# Editing an antibody Fv against a Klebsiella isomerase

The target is (4S)-4-hydroxy-5-phosphonooxypentane-2,3-dione isomerase from Klebsiella pneumoniae subsp. pneumoniae.

Target sequence: MNVTLVEINIKPERVDEFLEVFRANHEGALREPGNLRFDVLQDPEVKTRFFIYEAYKDDEAVLAHKKTPHYLACVEKLEEMMSQPRQKRSFIGLLPQV

Starting heavy (HC) and light (LC) variable domains, each numbered sequentially: VH: QVQLQESGPGLVKPSETLSLTCTVSGFSSDFYLDHWVRQAPGKGLEWLGVIYPTEYTVYNTPFTSRLTISVDTSKNQFSLKLSSVTAADTAVYYCARKELKYSIHWGQGTLVTVSS VL: EIVLTQSPDFQSVTPKEKVTITCRASQSVISFLHWYQQKPDQSPKLLIKHASTLQSGIPSRFSGSGSGTDFTLTINSLEAEDAATYYCQQTFDEVRTFGQGTKLEIK

Modelled complex:
Amino acid sequence: MNVTLVEINIKPERVDEFLEVFRANHEGALREPGNLRFDVLQDPEVKTRFFIYEAYKDDEAVLAHKKTPHYLACVEKLEEMMSQPRQKRSFIGLLPQV
Amino acid sequence: QVQLQESGPGLVKPSETLSLTCTVSGFSSDFYLDHWVRQAPGKGLEWLGVIYPTEYTVYNTPFTSRLTISVDTSKNQFSLKLSSVTAADTAVYYCARKELKYSIHWGQGTLVTVSS
Amino acid sequence: EIVLTQSPDFQSVTPKEKVTITCRASQSVISFLHWYQQKPDQSPKLLIKHASTLQSGIPSRFSGSGSGTDFTLTINSLEAEDAATYYCQQTFDEVRTFGQGTKLEIK
């Protein structure tokens, strides 16, 4: 299981727009056969900071996700909204077993 | 610096297929969107469609049955085919490449006339 | 399809005056609305991106505002070179659309 935690920092004036931009990618990701989890999280103390908790069956599923229309549209829009580049940490998902 | 140039026939007969190619020169980022836009004489801009580096395409609704946009990444080119043309398809056709950070580059435009 | 309706279609203006052009979207585009300038026999030129961000190299007399469905392009102290047709474009929907255009002429 390929697990990634993605930190996304949004320009203060664009924070209210984030969920509207990201909703299509979230819904699209959940429909992908290789997707196991796609959680969109906001830091309760730093409202400009978001995390995406992503889990995919394998690396091929991650590559497939990055080719989808919903991913490509999200990246295009997100680029104009971020205050800094996305930061990510990757993990091998051990539990739950899938 | 990215530069775009449209090429193709300036005259197309009714019911035939309009075919244009956009050649892109210069360095471009790994993620970009390639667009076709047209403008009939004395009219406004009309967005036709887009192709992604993954070859995913989106077409403007009236054109979904007639329009094909394709890429040839080995030649750094993307193309437009519009089938079953009529006089209403007479326009200046523009290609454009949009890169990340809203860097957009336009071709000069090429007039295509549909006439018998 | 998201329809963009500009107002006015045409305006004749005196140099040094303030010009306001509006764009209304048939549904929310959030801030994914852009303004283009087009002079005769030229390609469109990006002026404003994301409703209010001035493109590099564009004079500061140009500004944009709005979000959701109602957007405005403002030219403060119009200059003769600003005679052109102006288009709004939305990129929120995967099917992009342009407004019908606003032609500005100088008196």

All structures and binding outcomes here are computational predictions, not measurements.

## 1. HC Y56L

HC Y56, in CDR-H2, rests against target P69. Replacing it with leucine is predicted to leave binding about the same, so the starting design remains the parent sequence. The leucine cannot be placed reliably, but the result suggests that an aromatic ring is not essential here.

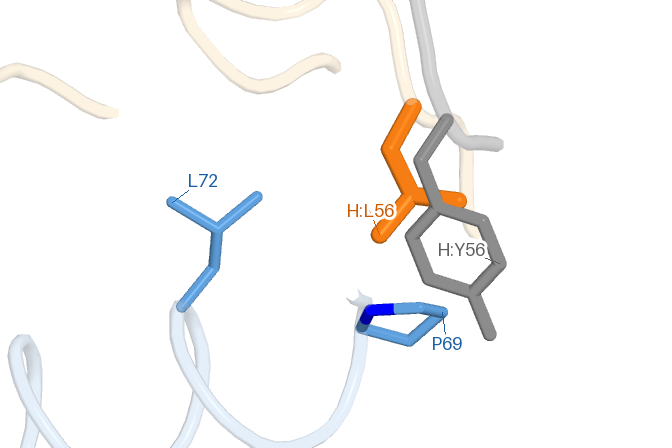
HC Y56L beside target P69 and L72, with the old side chain gray, the new one orange and target residues blue. Each close-up shows one of several predicted models, with close polar atoms joined by dashes; only those that persist from model to model count as bonds in the text.

## 2. HC T54V/Y102R

HC T54, in CDR-H2, touches target L72, while HC Y102, in CDR-H3, lies against target E80 and hydrogen-bonds to it through the backbone. Together, the edits are predicted to destabilize the complex and are dropped. No dependable structure emerges. Valine removes a hydroxyl and arginine trades a ring for a flexible charge, and either could be responsible.

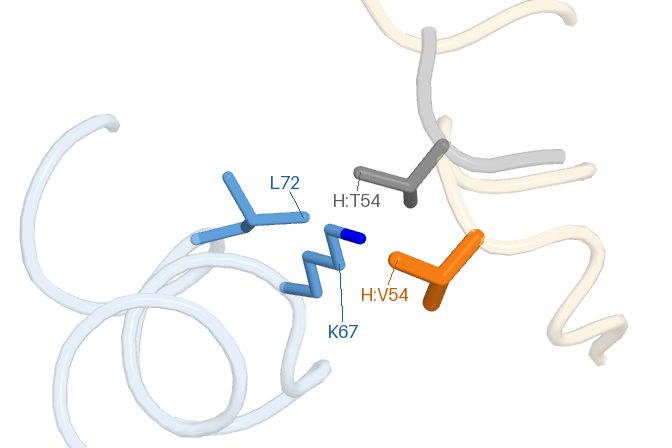
HC T54V with target K67 and L72.

## 3. LC S31R

In CDR-L1, LC S31 hydrogen-bonds to target R14 and E17. Arginine makes little difference to predicted binding and is not kept. It lies against target R14, bringing like charges together. The antibody also shifts: CDR-H2 gains contacts with target K67, P69 and L72, while HC T54 leaves L72, and HC F31 and L33 leave target E76. These gains and losses may cancel.

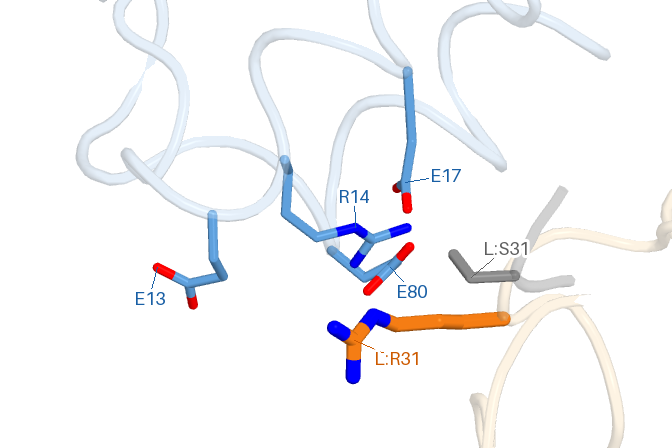
LC S31R with target E13, R14, E17 and E80.

## 4. HC P53Q/LC I30G

HC P53, in CDR-H2, has no consistent partner, whereas LC I30, in CDR-L1, leans on target E17 and E20. The pair of edits is predicted to impair binding, so the parent sequence stays. The new geometry is uncertain. Glycine removes a packing side chain, and both edits could loosen their loops, but their effects cannot be separated.

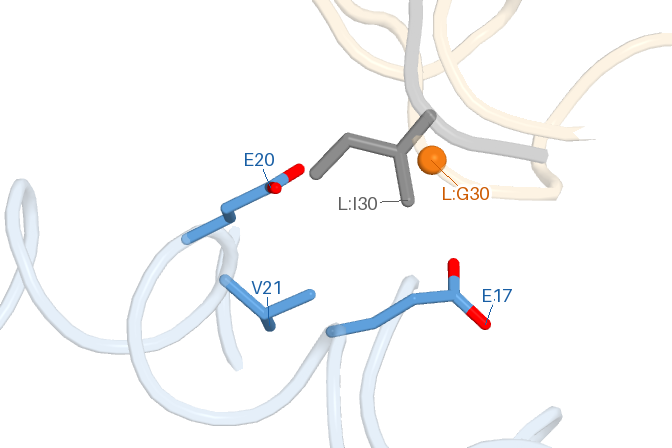
LC I30G with target E17, E20 and V21.

## 5. HC L33N/Y56N

This candidate puts asparagine at HC L33, which meets target E76 from CDR-H1, and at HC Y56, which meets target P69. It is predicted to destabilize the complex and is set aside. Neither asparagine has a trustworthy position, though short polar side chains plausibly offer less packing surface.

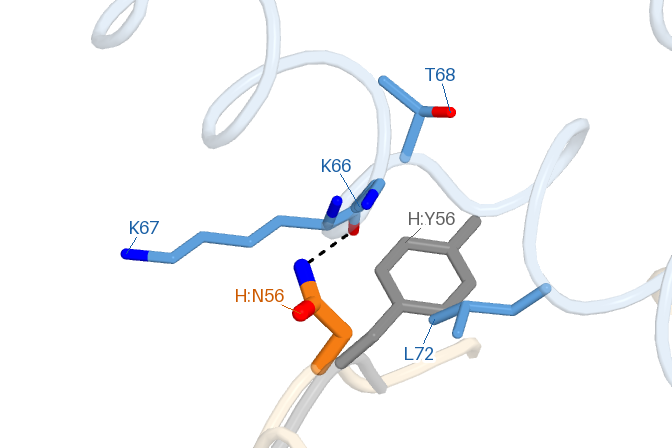
HC Y56N with target K66, K67, T68 and L72, the old binder overlaid on the new pose.

## 6. LC I30G/T91D

LC I30 contacts target E17 and E20, and LC T91, in CDR-L3, only grazes target K77. These edits are predicted to impair binding and are discarded. The model is too uncertain to show whether aspartate reaches the lysine. Both candidates carrying LC I30G fare worse, which casts suspicion on glycine without isolating it.

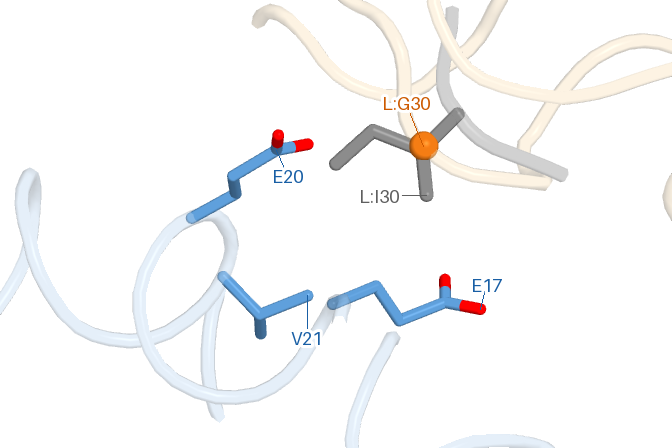
LC I30G beside target E17, E20 and V21.

## 7. HC T54V

HC T54, against target L72, now becomes valine alone. The edit is predicted to destabilize the complex, and threonine stays. Valine's contacts are unresolved. Since the two residues are similar in size, the hydroxyl may help this version of the loop. The outcome of candidate 2 therefore need not reflect HC Y102R.

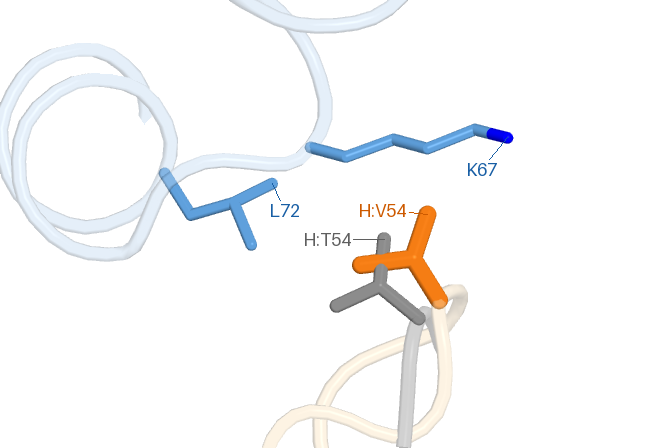
HC T54V beside target K67 and L72.

## 8. HC P53F/LC F32Y

HC P53 lacks a lasting contact, while LC F32, in CDR-L1, sits against target V21 and K77. The combination is predicted to improve binding and becomes the parent sequence.

HC F53 reaches target L72, a natural hydrophobic partner. LC Y32 preserves the ring's packing and adds a hydrogen bond to the backbone of target K77, although HC F31 loses target E76. Either edit, or both, could supply the gain.

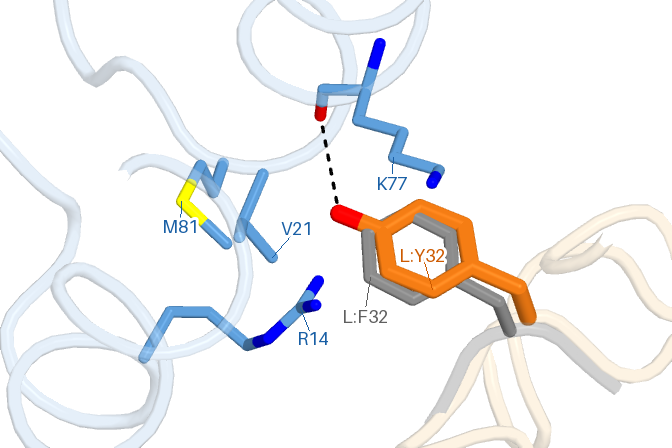
LC F32Y with target R14, V21, K77 and M81.

## 9. HC T54V

HC T54 still touches target L72, but now follows a phenylalanine. Here valine leaves predicted stability essentially unchanged and is not adopted.

It contacts target K67 and L72. New polar bonds form to target E76 and E79, but packing by HC F53, LC I30 and LC Y32 is reduced. The contrast with candidate 7 suggests that the cost of valine depends on the surrounding sequence.

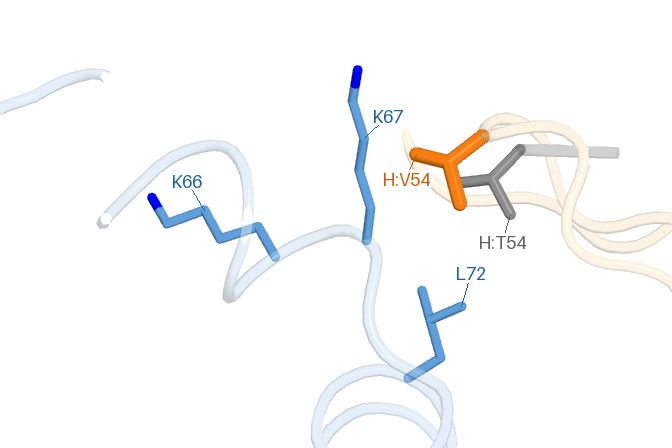
HC T54V with target K66, K67 and L72.

## 10. LC Y32W

LC Y32 lies against target V21 and K77 and bonds to the K77 backbone. Tryptophan is predicted to impair binding severely, so tyrosine remains. No reliable arrangement is found. The larger ring may not fit, and it lacks tyrosine's hydroxyl.

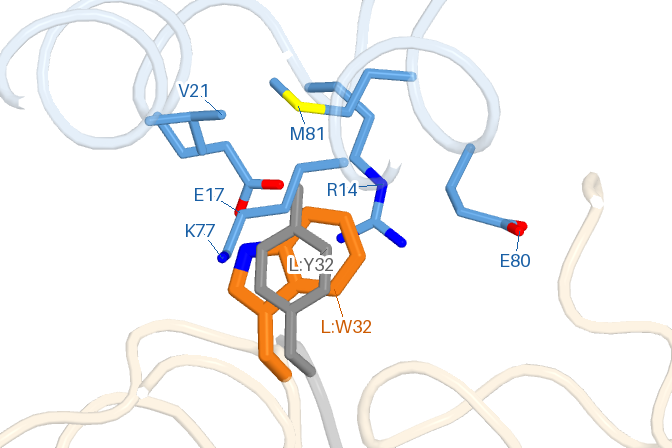
LC Y32W with target R14, E17, V21, K77, E80 and M81.

## 11. LC I30L/S31R

LC I30 touches target E17 and E20, and LC S31 hydrogen-bonds to E17. This pair is predicted to stabilize the complex, and both edits join the parent sequence.

Leucine keeps isoleucine's contacts, and arginine again lies against target R14 despite their like charges. Nearby, LC Y32 gains packing and a hydrogen bond with target E80, so the benefit may come from a repositioned CDR-L1. LC S31R was neutral in an earlier background, but that does not establish leucine as the cause.

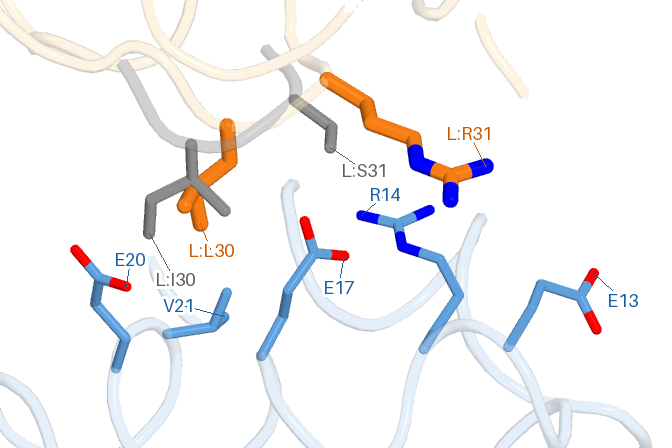
LC I30L/S31R with target E13, R14, E17, E20 and V21.

## 12. LC F92D

In CDR-L3, LC F92 rests on target K77 and hydrogen-bonds to it through the backbone. Aspartate is predicted to improve binding and is carried forward. The backbone bond survives, and a salt bridge to K77 replaces the ring's packing. Because this edit stands alone, charge pairing is the likely explanation.

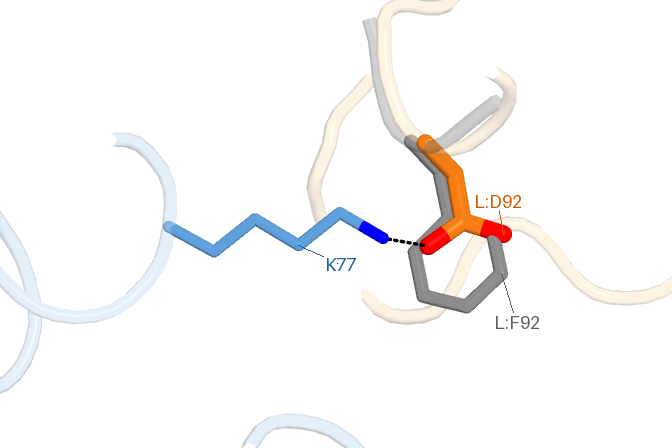
LC F92D with target K77.

## 13. LC Y32F/V95P

LC Y32 contacts target V21, K77 and E80, hydrogen-bonding to E80 and the K77 backbone. LC V95, in CDR-L3, has no regular partner. The edits are predicted to destabilize the complex and are not retained.

Phenylalanine touches target V21, K77 and M81 but loses the hydrogen bonds, and added CDR-H3 packing on target E76 apparently cannot compensate. Proline makes no steady contact, though it could alter its loop.

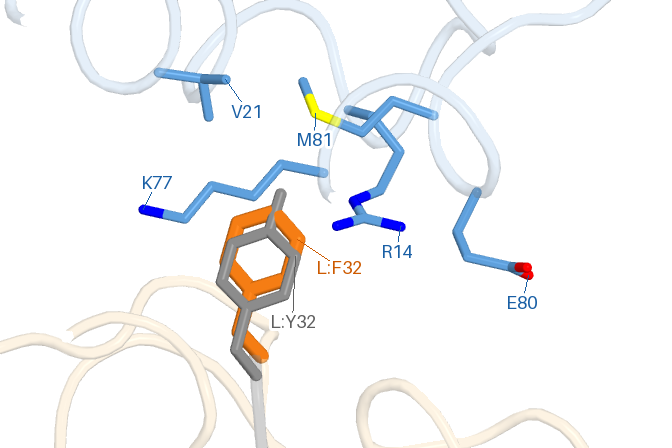
LC Y32F with target R14, V21, K77, E80 and M81.

## 14. HC E55G/LC Y32F

LC Y32, bonded to target K77 and E80, now changes alongside HC E55, a CDR-H2 residue without a stable target contact. The combination is predicted to impair binding, leaving the parent sequence in place.

Phenylalanine keeps target V21 and K77 but again loses the hydrogen bonds. LC R31 gains bonds to target E13 and D16, while HC L33 and LC L30 lose some packing. The missing hydroxyl, shared with candidate 13, is the simplest explanation, although LC Y32F is never tested alone.

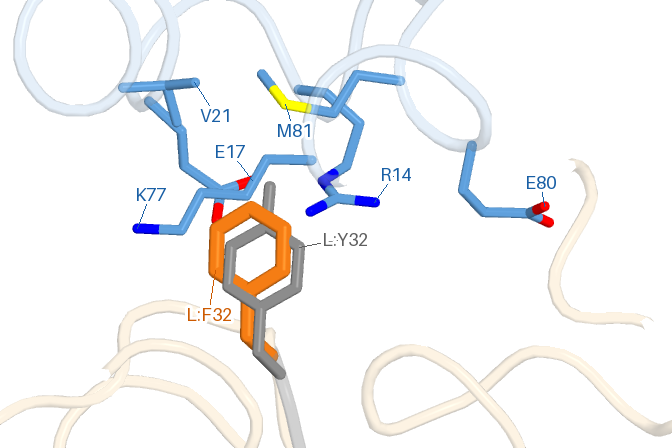
LC Y32F with target R14, E17, V21, K77, E80 and M81.

## The resulting design and what the target favors

Candidate 12 is the best overall, carrying HC P53F and LC I30L/S31R/F32Y/F92D. It is predicted to improve binding greatly over the start, with moderate confidence in the modelled interface.

Final sequences: VH: QVQLQESGPGLVKPSETLSLTCTVSGFSSDFYLDHWVRQAPGKGLEWLGVIYFTEYTVYNTPFTSRLTISVDTSKNQFSLKLSSVTAADTAVYYCARKELKYSIHWGQGTLVTVSS VL: EIVLTQSPDFQSVTPKEKVTITCRASQSVLRYLHWYQQKPDQSPKLLIKHASTLQSGIPSRFSGSGSGTDFTLTINSLEAEDAATYYCQQTDDEVRTFGQGTKLEIK

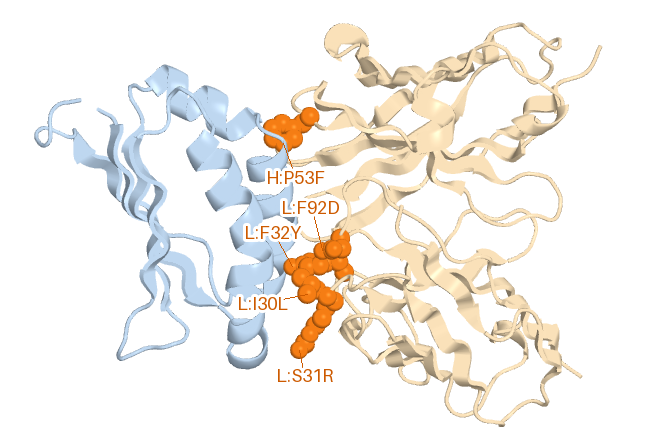
The final complex, with the target pale blue, the binder pale orange and side chains that differ from the start as orange spheres.

The predictions favor hydrophobic cover over the target's helical P69, L72 and V75, supplied by HC F31, Y52, F53, T54, Y56 and L100. Beside this patch they favor complementary charges: HC K98 and LC R96 for target E76, and, most directly supported, LC D92 for target K77.

In CDR-L1, they favor tyrosine at LC 32, packing on target V21 while hydrogen-bonding to target K77 and E80, and an aliphatic side chain at LC 30 against target E20. LC 31 accepts serine or arginine.

The clearest thing to avoid is tryptophan at LC 32, and valine at HC 54 is neutral at best. Phenylalanine at LC 32, glycine at LC 30 and paired asparagines at HC 33 and 56 also look unfavorable, though that evidence comes only from combined edits.